Reading the interface between a nanobody and a HigA2-like protein

One leucine, set in a helix of the target, meets residues from every CDR loop of the starting nanobody. The target is a HigA2-like helix-turn-helix domain-containing protein, and the site spans helical surfaces and a short connecting loop. All structures and effects described here come from computation, and none from experiment.

The target sequence: MSTARATATADQLDPPRSSPDLEVRELEKRTRLMRIITRLIAVSDLGSREIARRAGLPVQKISDLLAGRLEHLGVDELHALRRTLELEAP

The starting nanobody: QVQLQESGGGLVQAGGSLRLSCAASGTISNIFSMGWYRQAPGKERELVAGIFRGGILAYADSVKGRFTISRDNAKNTVYLQMNSLKPEDTAVYYCAVVLIVPGPGPDLKRYWGQGTQVTVSS

This is the structural model for those sequences.
Amino acid sequence: MSTARATATADQLDPPRSSPDLEVRELEKRTRLMRIITRLIAVSDLGSREIARRAGLPVQKISDLLAGRLEHLGVDELHALRRTLELEAP
Amino acid sequence: QVQLQESGGGLVQAGGSLRLSCAASGTISNIFSMGWYRQAPGKERELVAGIFRGGILAYADSVKGRFTISRDNAKNTVYLQMNSLKPEDTAVYYCAVVLIVPGPGPDLKRYWGQGTQVTVSS
């Protein structure tokens, strides 16, 4: 599924401590960005270290991206990755 | 290494259908993506459809609802079902596989097929 981590079903075990609207919107942003980044990575010929260097991120963040640990990547970091990869993509 | 064998291209009239197949062989592990790209004359290569780690699917906007990508994991084969074809779908279609090379600084290894021509006539 496109939202591979439907984390809490809305009314599950614990009530959310933060605004549910803000959490949902953050997840939607990350999902949208991940789809863009995934496409750009697939057409890019950059390696992980070069992506990290150009995006201004530690290589660990690229490792997290490739491993699918999106919770370790903030929206701003995903934006930086998208911009970096768009400069290399036609 | 990885070798890709593409098949299924050809000439078809608008409104028709084709099914592309891409069989991957060799040392295949840690797949980041398998997918189809296309390049029309005078245009840049673009992603048509891809299957990414975690089962995430991506389609170009121009093919959504008409094209379906699928994978047979037992055969390491990815398929592209192309329905309701239009002349603007005319291009060379390339299969691609992207692997993650494990290590302290993981990297990507990209393999491309030779391409198969799809021509859609009016």

Numbering runs sequentially along each chain, without an antibody scheme. The leucine is the target's Leu66. Every mutation is in the binder, and each variant is compared with the template, the best design up to that point.

Gly105, in CDR3, only grazes the target's Arg49 and Val59. Is predicted binding preserved in the G105V variant? Preserved and greatly improved, so this becomes the template. Val105 rests against both residues, probably supplying nonpolar surface that glycine lacks, and it may also steady the loop. Elsewhere, the binder's Phe52 and Ile56 reach the target's Arg39 and Arg35 respectively, and its Asp107 gains a hydrogen bond to the target's Ser48.

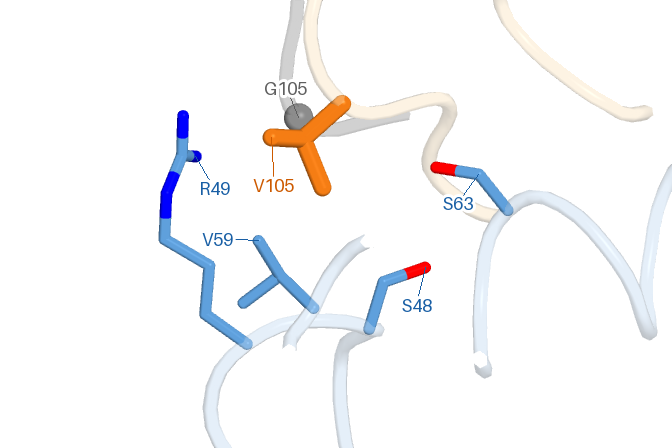
G105V beside the target's Ser48, Arg49, Val59 and Ser63, with the old side chain in gray, the new one in orange and target residues in blue. Throughout, dashed lines are the polar contacts of just the one model drawn; the description keeps to bonds found in a majority of the models.

Asp107, in CDR3, now hydrogen-bonds to both the backbone and the side chain of the target's Ser48. Relative to the template, is D107S predicted to bind more tightly or more loosely? Far more loosely, and no reliable bound arrangement emerges. Ser48 lies at the start of a helix, where exposed backbone NH groups often welcome a carboxylate. Serine, shorter and uncharged, is probably a poor substitute.

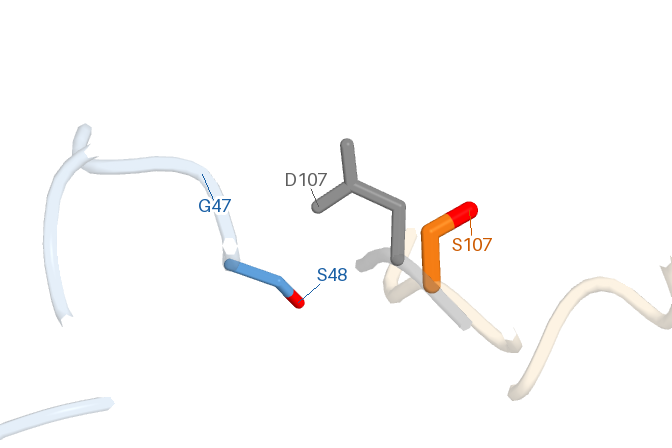
D107S laid onto the earlier design's pose, near the target's Gly47 and Ser48.

D107L replaces the same partner of Ser48 with a side chain of similar shape. Might this make the nanobody a weaker binder in the prediction? Yes, much weaker, again without a trustworthy placement. Leucine's side chain cannot form hydrogen bonds. Taken with serine, it suggests that neither a small polar group nor the right shape can stand in for the carboxylate.

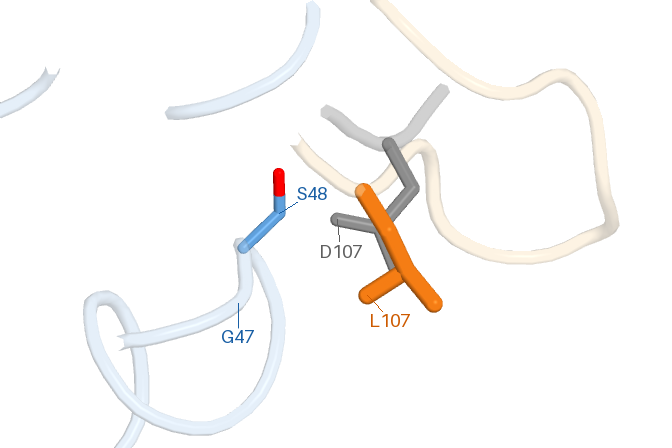
D107L with the target's Gly47 and Ser48.

The binder's Ser33, in CDR1, brushes the target's Ala42. Does S33P enhance predicted binding? No, it reduces it sharply, and the complex cannot be modelled with confidence. So faint a contact hardly explains the loss. Proline removes a backbone NH and restricts the chain, which may disturb the neighboring Phe32 as it leans on the target.

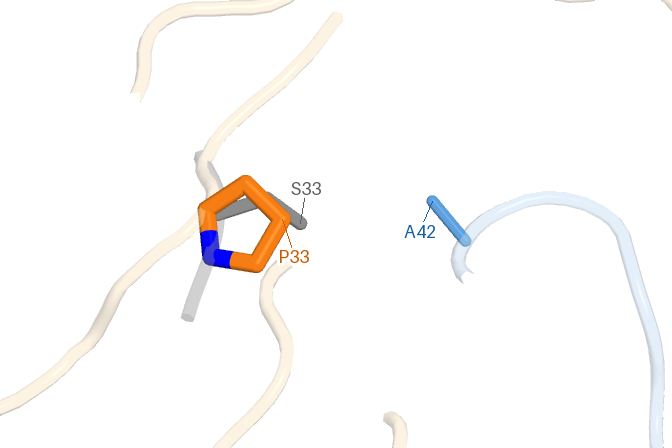
S33P laid onto the earlier design's pose, next to the target's Ala42.

S33M puts a long, flexible side chain at the same spot on the edge of the target's Ala42. Is that bad news for predicted binding? Yes, it is, and Ser33 stays for now. Methionine still only skims Ala42. The binder's Asp107 gains contact with the target's Gly47, while its Glu44 loses the target's Pro90. These shifts offer no clear explanation.

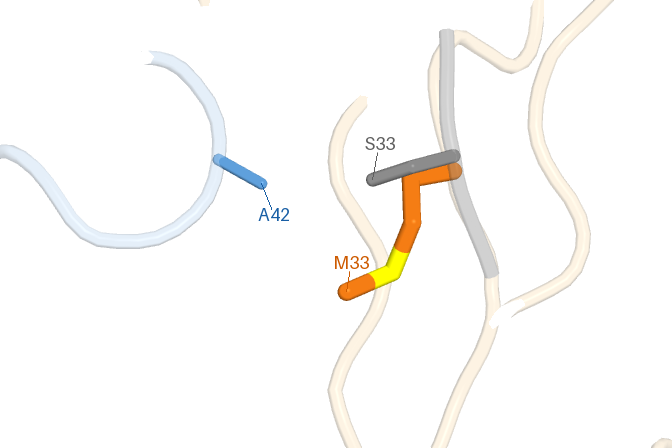
S33M with the target's Ala42.

Ala58, in CDR2, has no consistent contact with the target. Does A58D improve complementarity at the interface? Yes, predicted binding improves, and the mutation joins G105V in the template. Asp58 lies against the target's Arg35, with Arg39 nearby, so a negative charge plausibly suits this basic patch. The binder's Trp112 also reaches the target's Val43. The gain comes although the binder's Glu44 leaves Pro90, its Phe52 leaves Arg39, and its Arg110 drops a hydrogen bond to the Ser44 side chain.

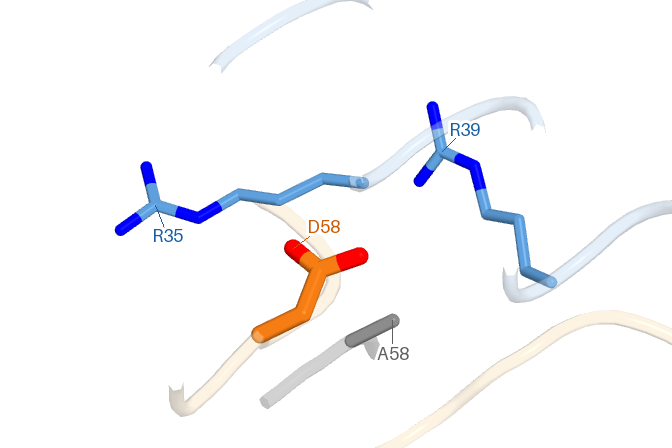
A58D with the target's Arg35 and Arg39.

Arg110, in CDR3, hydrogen-bonds to the backbone of the target's Ile41, Ser44 and Leu46, and also rests against Ser44. Is predicted binding preserved in R110W? No, it is greatly reduced, and no dependable pose is found. These target residues run from the end of a helix into a loop, where backbone carbonyls can gather around a guanidinium group. A rigid, neutral indole probably cannot satisfy them.

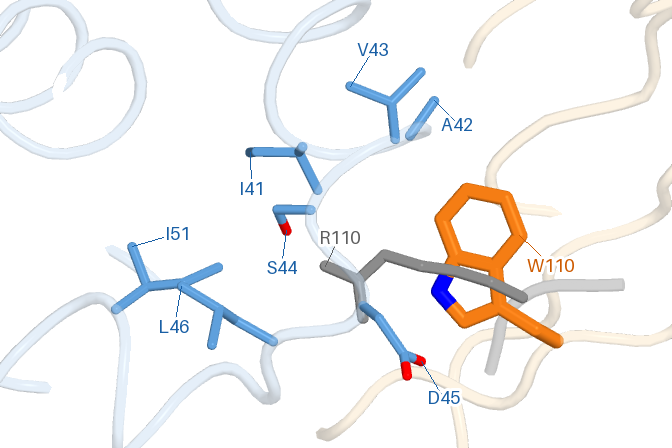
R110W with target residues Ile41 through Leu46 and Ile51.

Phe32, in CDR1, lies across the target's Thr38, Ile41 and Leu66. Is F32V predicted to be a tighter or a looser binder than the template? Much looser. Valine keeps only a faint touch on Thr38, apparently too short to span the patch. The binder's Val98, Val105 and Arg110 also lose packing against the target's Ala42, Arg49 and Ser44 respectively, and new contacts from its Tyr37 and Phe52 do not compensate.

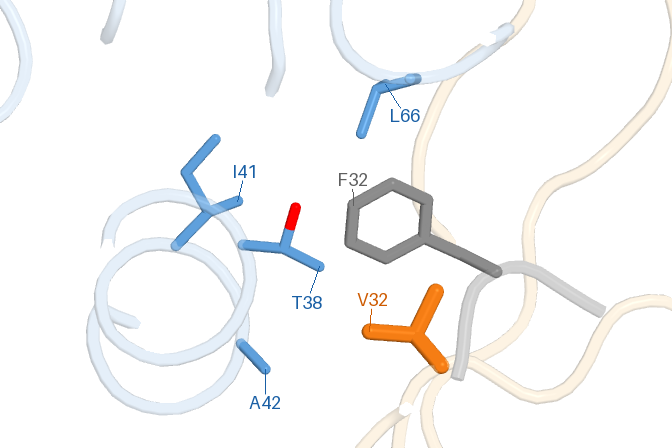
F32V with the target's Thr38, Ile41, Ala42 and Leu66.

The binder's Val105 sits against the target's Arg49 and Val59. Might V105L weaken predicted binding? Yes, it gives a weaker binder, and valine stays. Leucine keeps both partners and adds the target's Ser48, so touching more residues is no guarantee of a better fit. The extra bulk may crowd the spot where the binder's Pro106 and Asp107 make their hydrogen bonds.

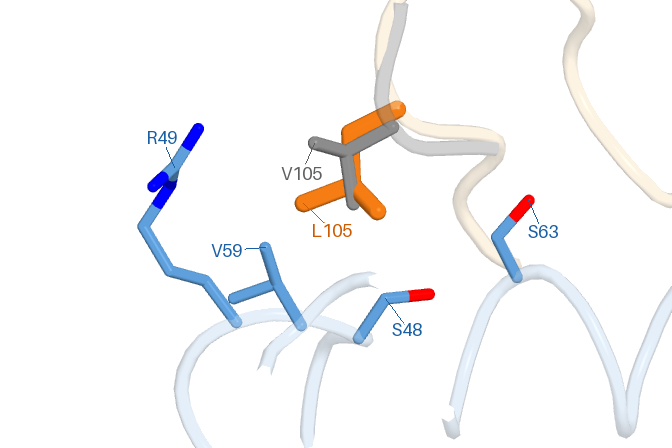
V105L with the target's Ser48, Arg49, Val59 and Ser63.

Ile100, in CDR3, nestles against the target's Leu66. Does I100M enhance predicted binding? No, it reduces it. Methionine still meets Leu66, so the contacts alone do not account for the drop. Isoleucine is branched and less flexible, and may present a better-formed surface to the leucine at less cost in lost motion.

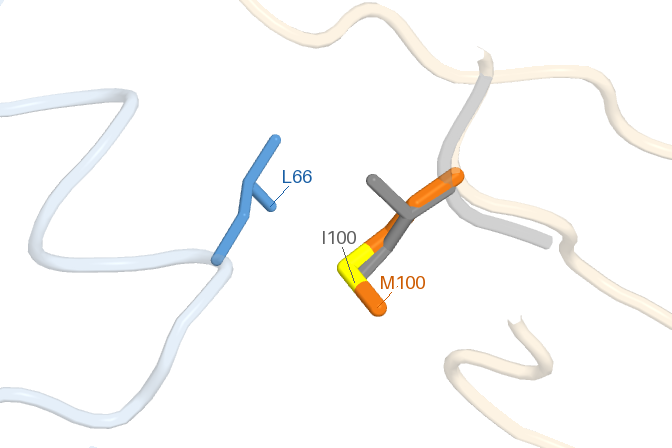
I100M with the target's Leu66.

Arg53, in CDR2, hydrogen-bonds to the backbone of the target's Leu66 and Ala67 and leans on Ala67. Is R53L bad news for predicted binding? Neither good nor bad, and the template is unchanged. Leucine gives up those hydrogen bonds and settles against Leu66. The binder's Phe52 regains the target's Arg39 and its Arg110 regains the bond to the Ser44 side chain, while its Trp112 leaves Val43. Arginine's bonds here may be worth little, or the new contacts may offset their loss.

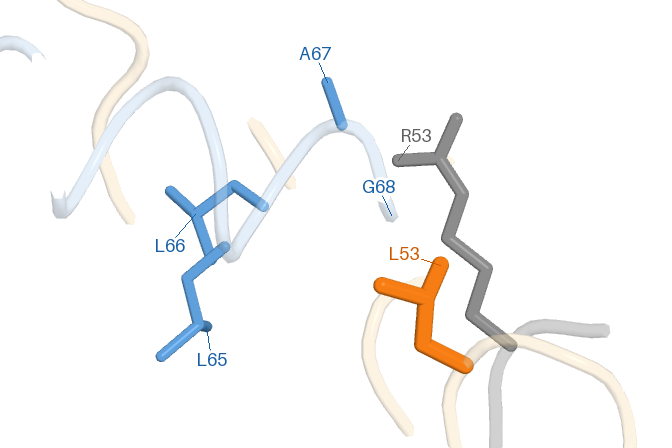
R53L with the target's Leu65, Leu66, Ala67 and Gly68.

F32M offers a flexible, nonpolar chain in place of the ring that covers the target's Thr38, Ile41 and Leu66. Does it improve the fit? No, predicted binding worsens, though less than with valine. Methionine holds Thr38 and Ile41 but misses Leu66, and the binder's Phe52, Arg110 and Trp112 shift as they do in R53L. The order of phenylalanine, methionine and valine follows how much of the patch each covers, which suggests that the ring's breadth matters.

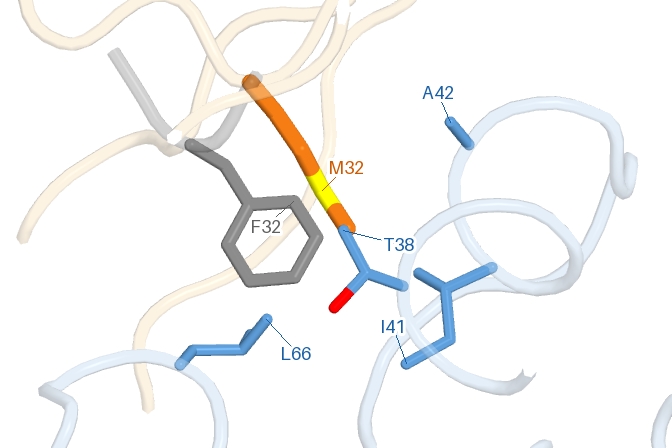
F32M with the target's Thr38, Ile41, Ala42 and Leu66.

R53Q removes the charge from the binder residue that bonds to the backbone of the target's Leu66 and Ala67. Is predicted binding preserved? Yes, essentially, and the template keeps arginine. Glutamine retains a hydrogen bond to the Leu66 backbone, and the binder's Arg110 picks up contact with the target's Asp45. Since charged, neutral polar and nonpolar residues fare alike, position 53 appears tolerant.

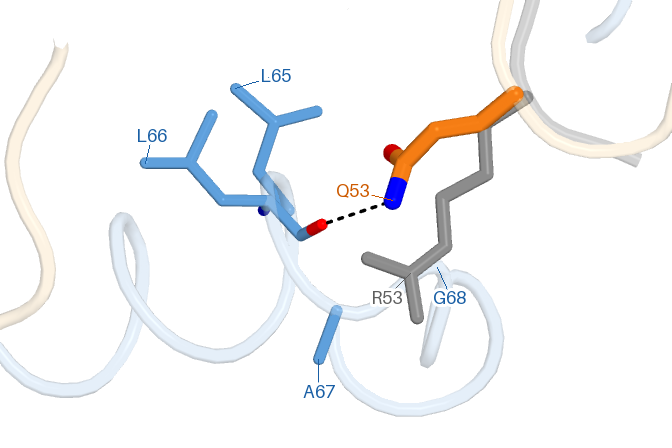
R53Q with the target's Leu65, Leu66, Ala67 and Gly68.

Lys109, in CDR3, makes no lasting contact with the target. Is K109P predicted to bind more tightly or more loosely than the template? Far more loosely, with no convincing bound pose. No lost side-chain contact explains this. The position lies between the binder's Leu108 and Arg110, both of which engage the target, so proline may force a backbone shape that misplaces them.

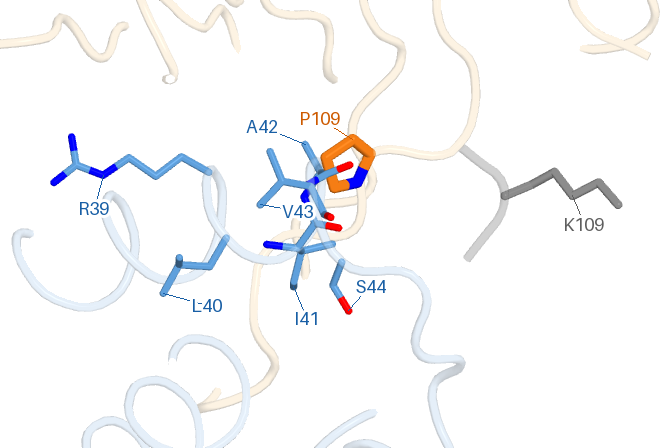
K109P laid onto the earlier design's pose, near target residues Arg39 through Ser44.

R110G strips away the side chain that bonds to the backbone of the target's Ile41, Ser44 and Leu46. Might it make a weaker binder in the prediction? Yes, a far weaker one, whose position on the target is uncertain. Glycine cannot crowd anything, so excess bulk is unlikely to be the whole story for tryptophan. What both lack is the guanidinium group.

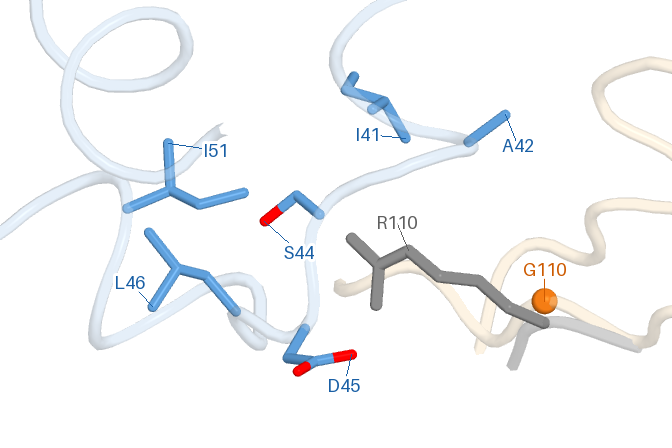
R110G laid onto the earlier design's pose, with the target's Ile41, Ala42, Ser44, Asp45, Leu46 and Ile51.

In the current template, the binder's Ser33 has no stable target contact. Does S33L enhance predicted binding? Yes, it does, and it is carried forward with G105V and A58D. Leucine itself only grazes the target's Ala42, but the binder's Tyr37 gains a hydrogen bond to the backbone of Arg39, its Arg45 reaches Val43 and its Arg110 reaches Ala42. The benefit may be indirect, with leucine helping its neighbors settle against the helix. Nonpolar character alone does not explain it, since methionine lowers predicted binding, albeit on an earlier template.

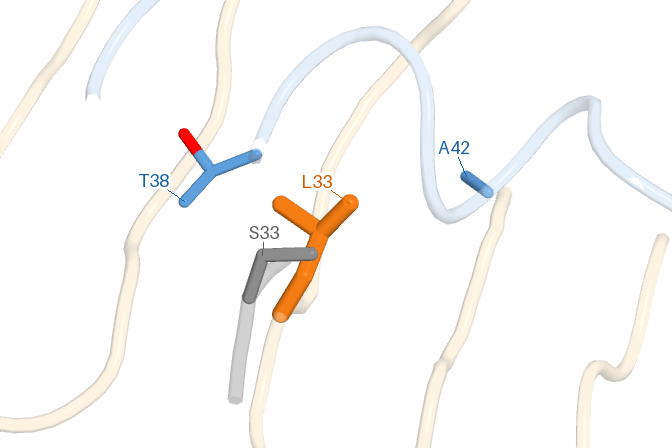
S33L with the target's Thr38 and Ala42.

Ile28, in CDR1, has no regular contact with the target. Is I28L bad news for predicted binding? It is neither good nor bad, and isoleucine stays. Leucine makes no steady contact either. A swap between similar side chains away from the interface probably leaves the binding surface as it is.

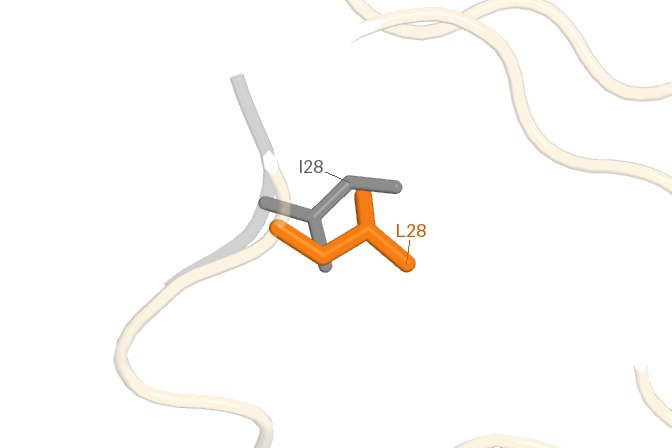
I28L, with no target residue close enough to be drawn.

The binder's Arg110 now rests on the target's Ala42 and Ser44 while bonding to the backbone of Ile41, Ser44 and Leu46. Does R110E improve complementarity? No, predicted binding worsens severely, and no credible pose remains. Glutamate brings a negative charge and hydrogen-bond acceptors toward carbonyls that are acceptors themselves. Like tryptophan and glycine, it points to a need for arginine's positively charged donor group.

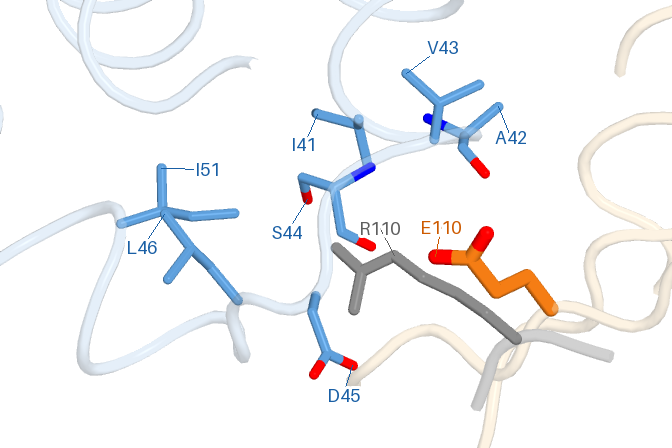
R110E with target residues Ile41 through Leu46 and Ile51.

V105A trims the binder side chain that meets the target's Arg49 and Val59. Is predicted binding preserved? Yes, essentially, and valine remains in the template. Alanine still reaches both residues, and although the binder's Asp107 loses its bond to the Ser48 side chain, it keeps the one to the backbone. A small nonpolar group seems sufficient here, with glycine offering too little and leucine too much.

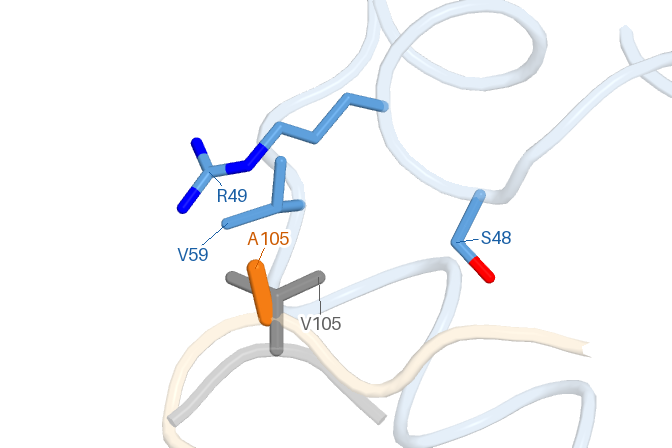
V105A with the target's Ser48, Arg49 and Val59.

The best design overall is S33L+A58D+G105V, predicted to bind far better than the starting nanobody. Its interface is modelled with confidence, and in it Asp58 forms a salt bridge with the target's Arg39 as well as touching Arg35.

Its sequence: QVQLQESGGGLVQAGGSLRLSCAASGTISNIFLMGWYRQAPGKERELVAGIFRGGILDYADSVKGRFTISRDNAKNTVYLQMNSLKPEDTAVYYCAVVLIVPGPVPDLKRYWGQGTQVTVSS

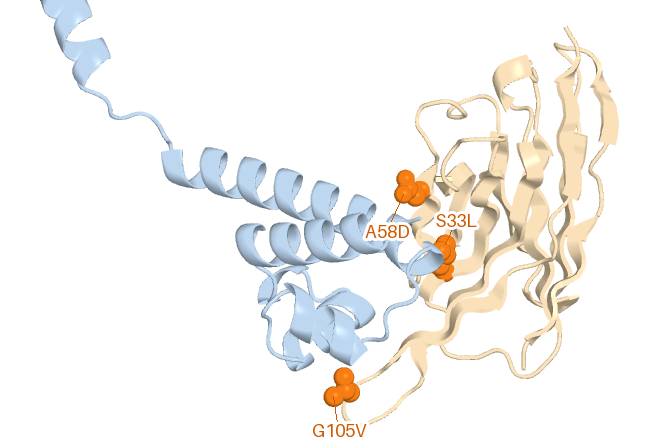
The whole final complex, with the target in pale blue, the binder in pale orange and the side chains that differ from the start as orange spheres.

For this target, the predictions favor a binder that pairs charged side chains with exposed backbone: arginine at binder position 110 for the target's Ile41, Ser44 and Leu46, and aspartate at 107 for its Ser48. They favor a broad aromatic ring at 32 across the target's Thr38, Ile41 and Leu66, with isoleucine at 100 also meeting Leu66. A small nonpolar residue at 105, valine or alanine, suits the target's Arg49 and Val59, and aspartate at 58 suits its Arg35 and Arg39. Leucine is preferred at 33, probably for indirect reasons, while binder positions 53 and 28 accept the substitutions tried. The changes to avoid are replacing Arg110 or Asp107, shrinking Phe32, putting glycine or leucine at 105, using methionine at 32, 33 or 100, and placing proline at 33 or 109, next to residues that carry the interface.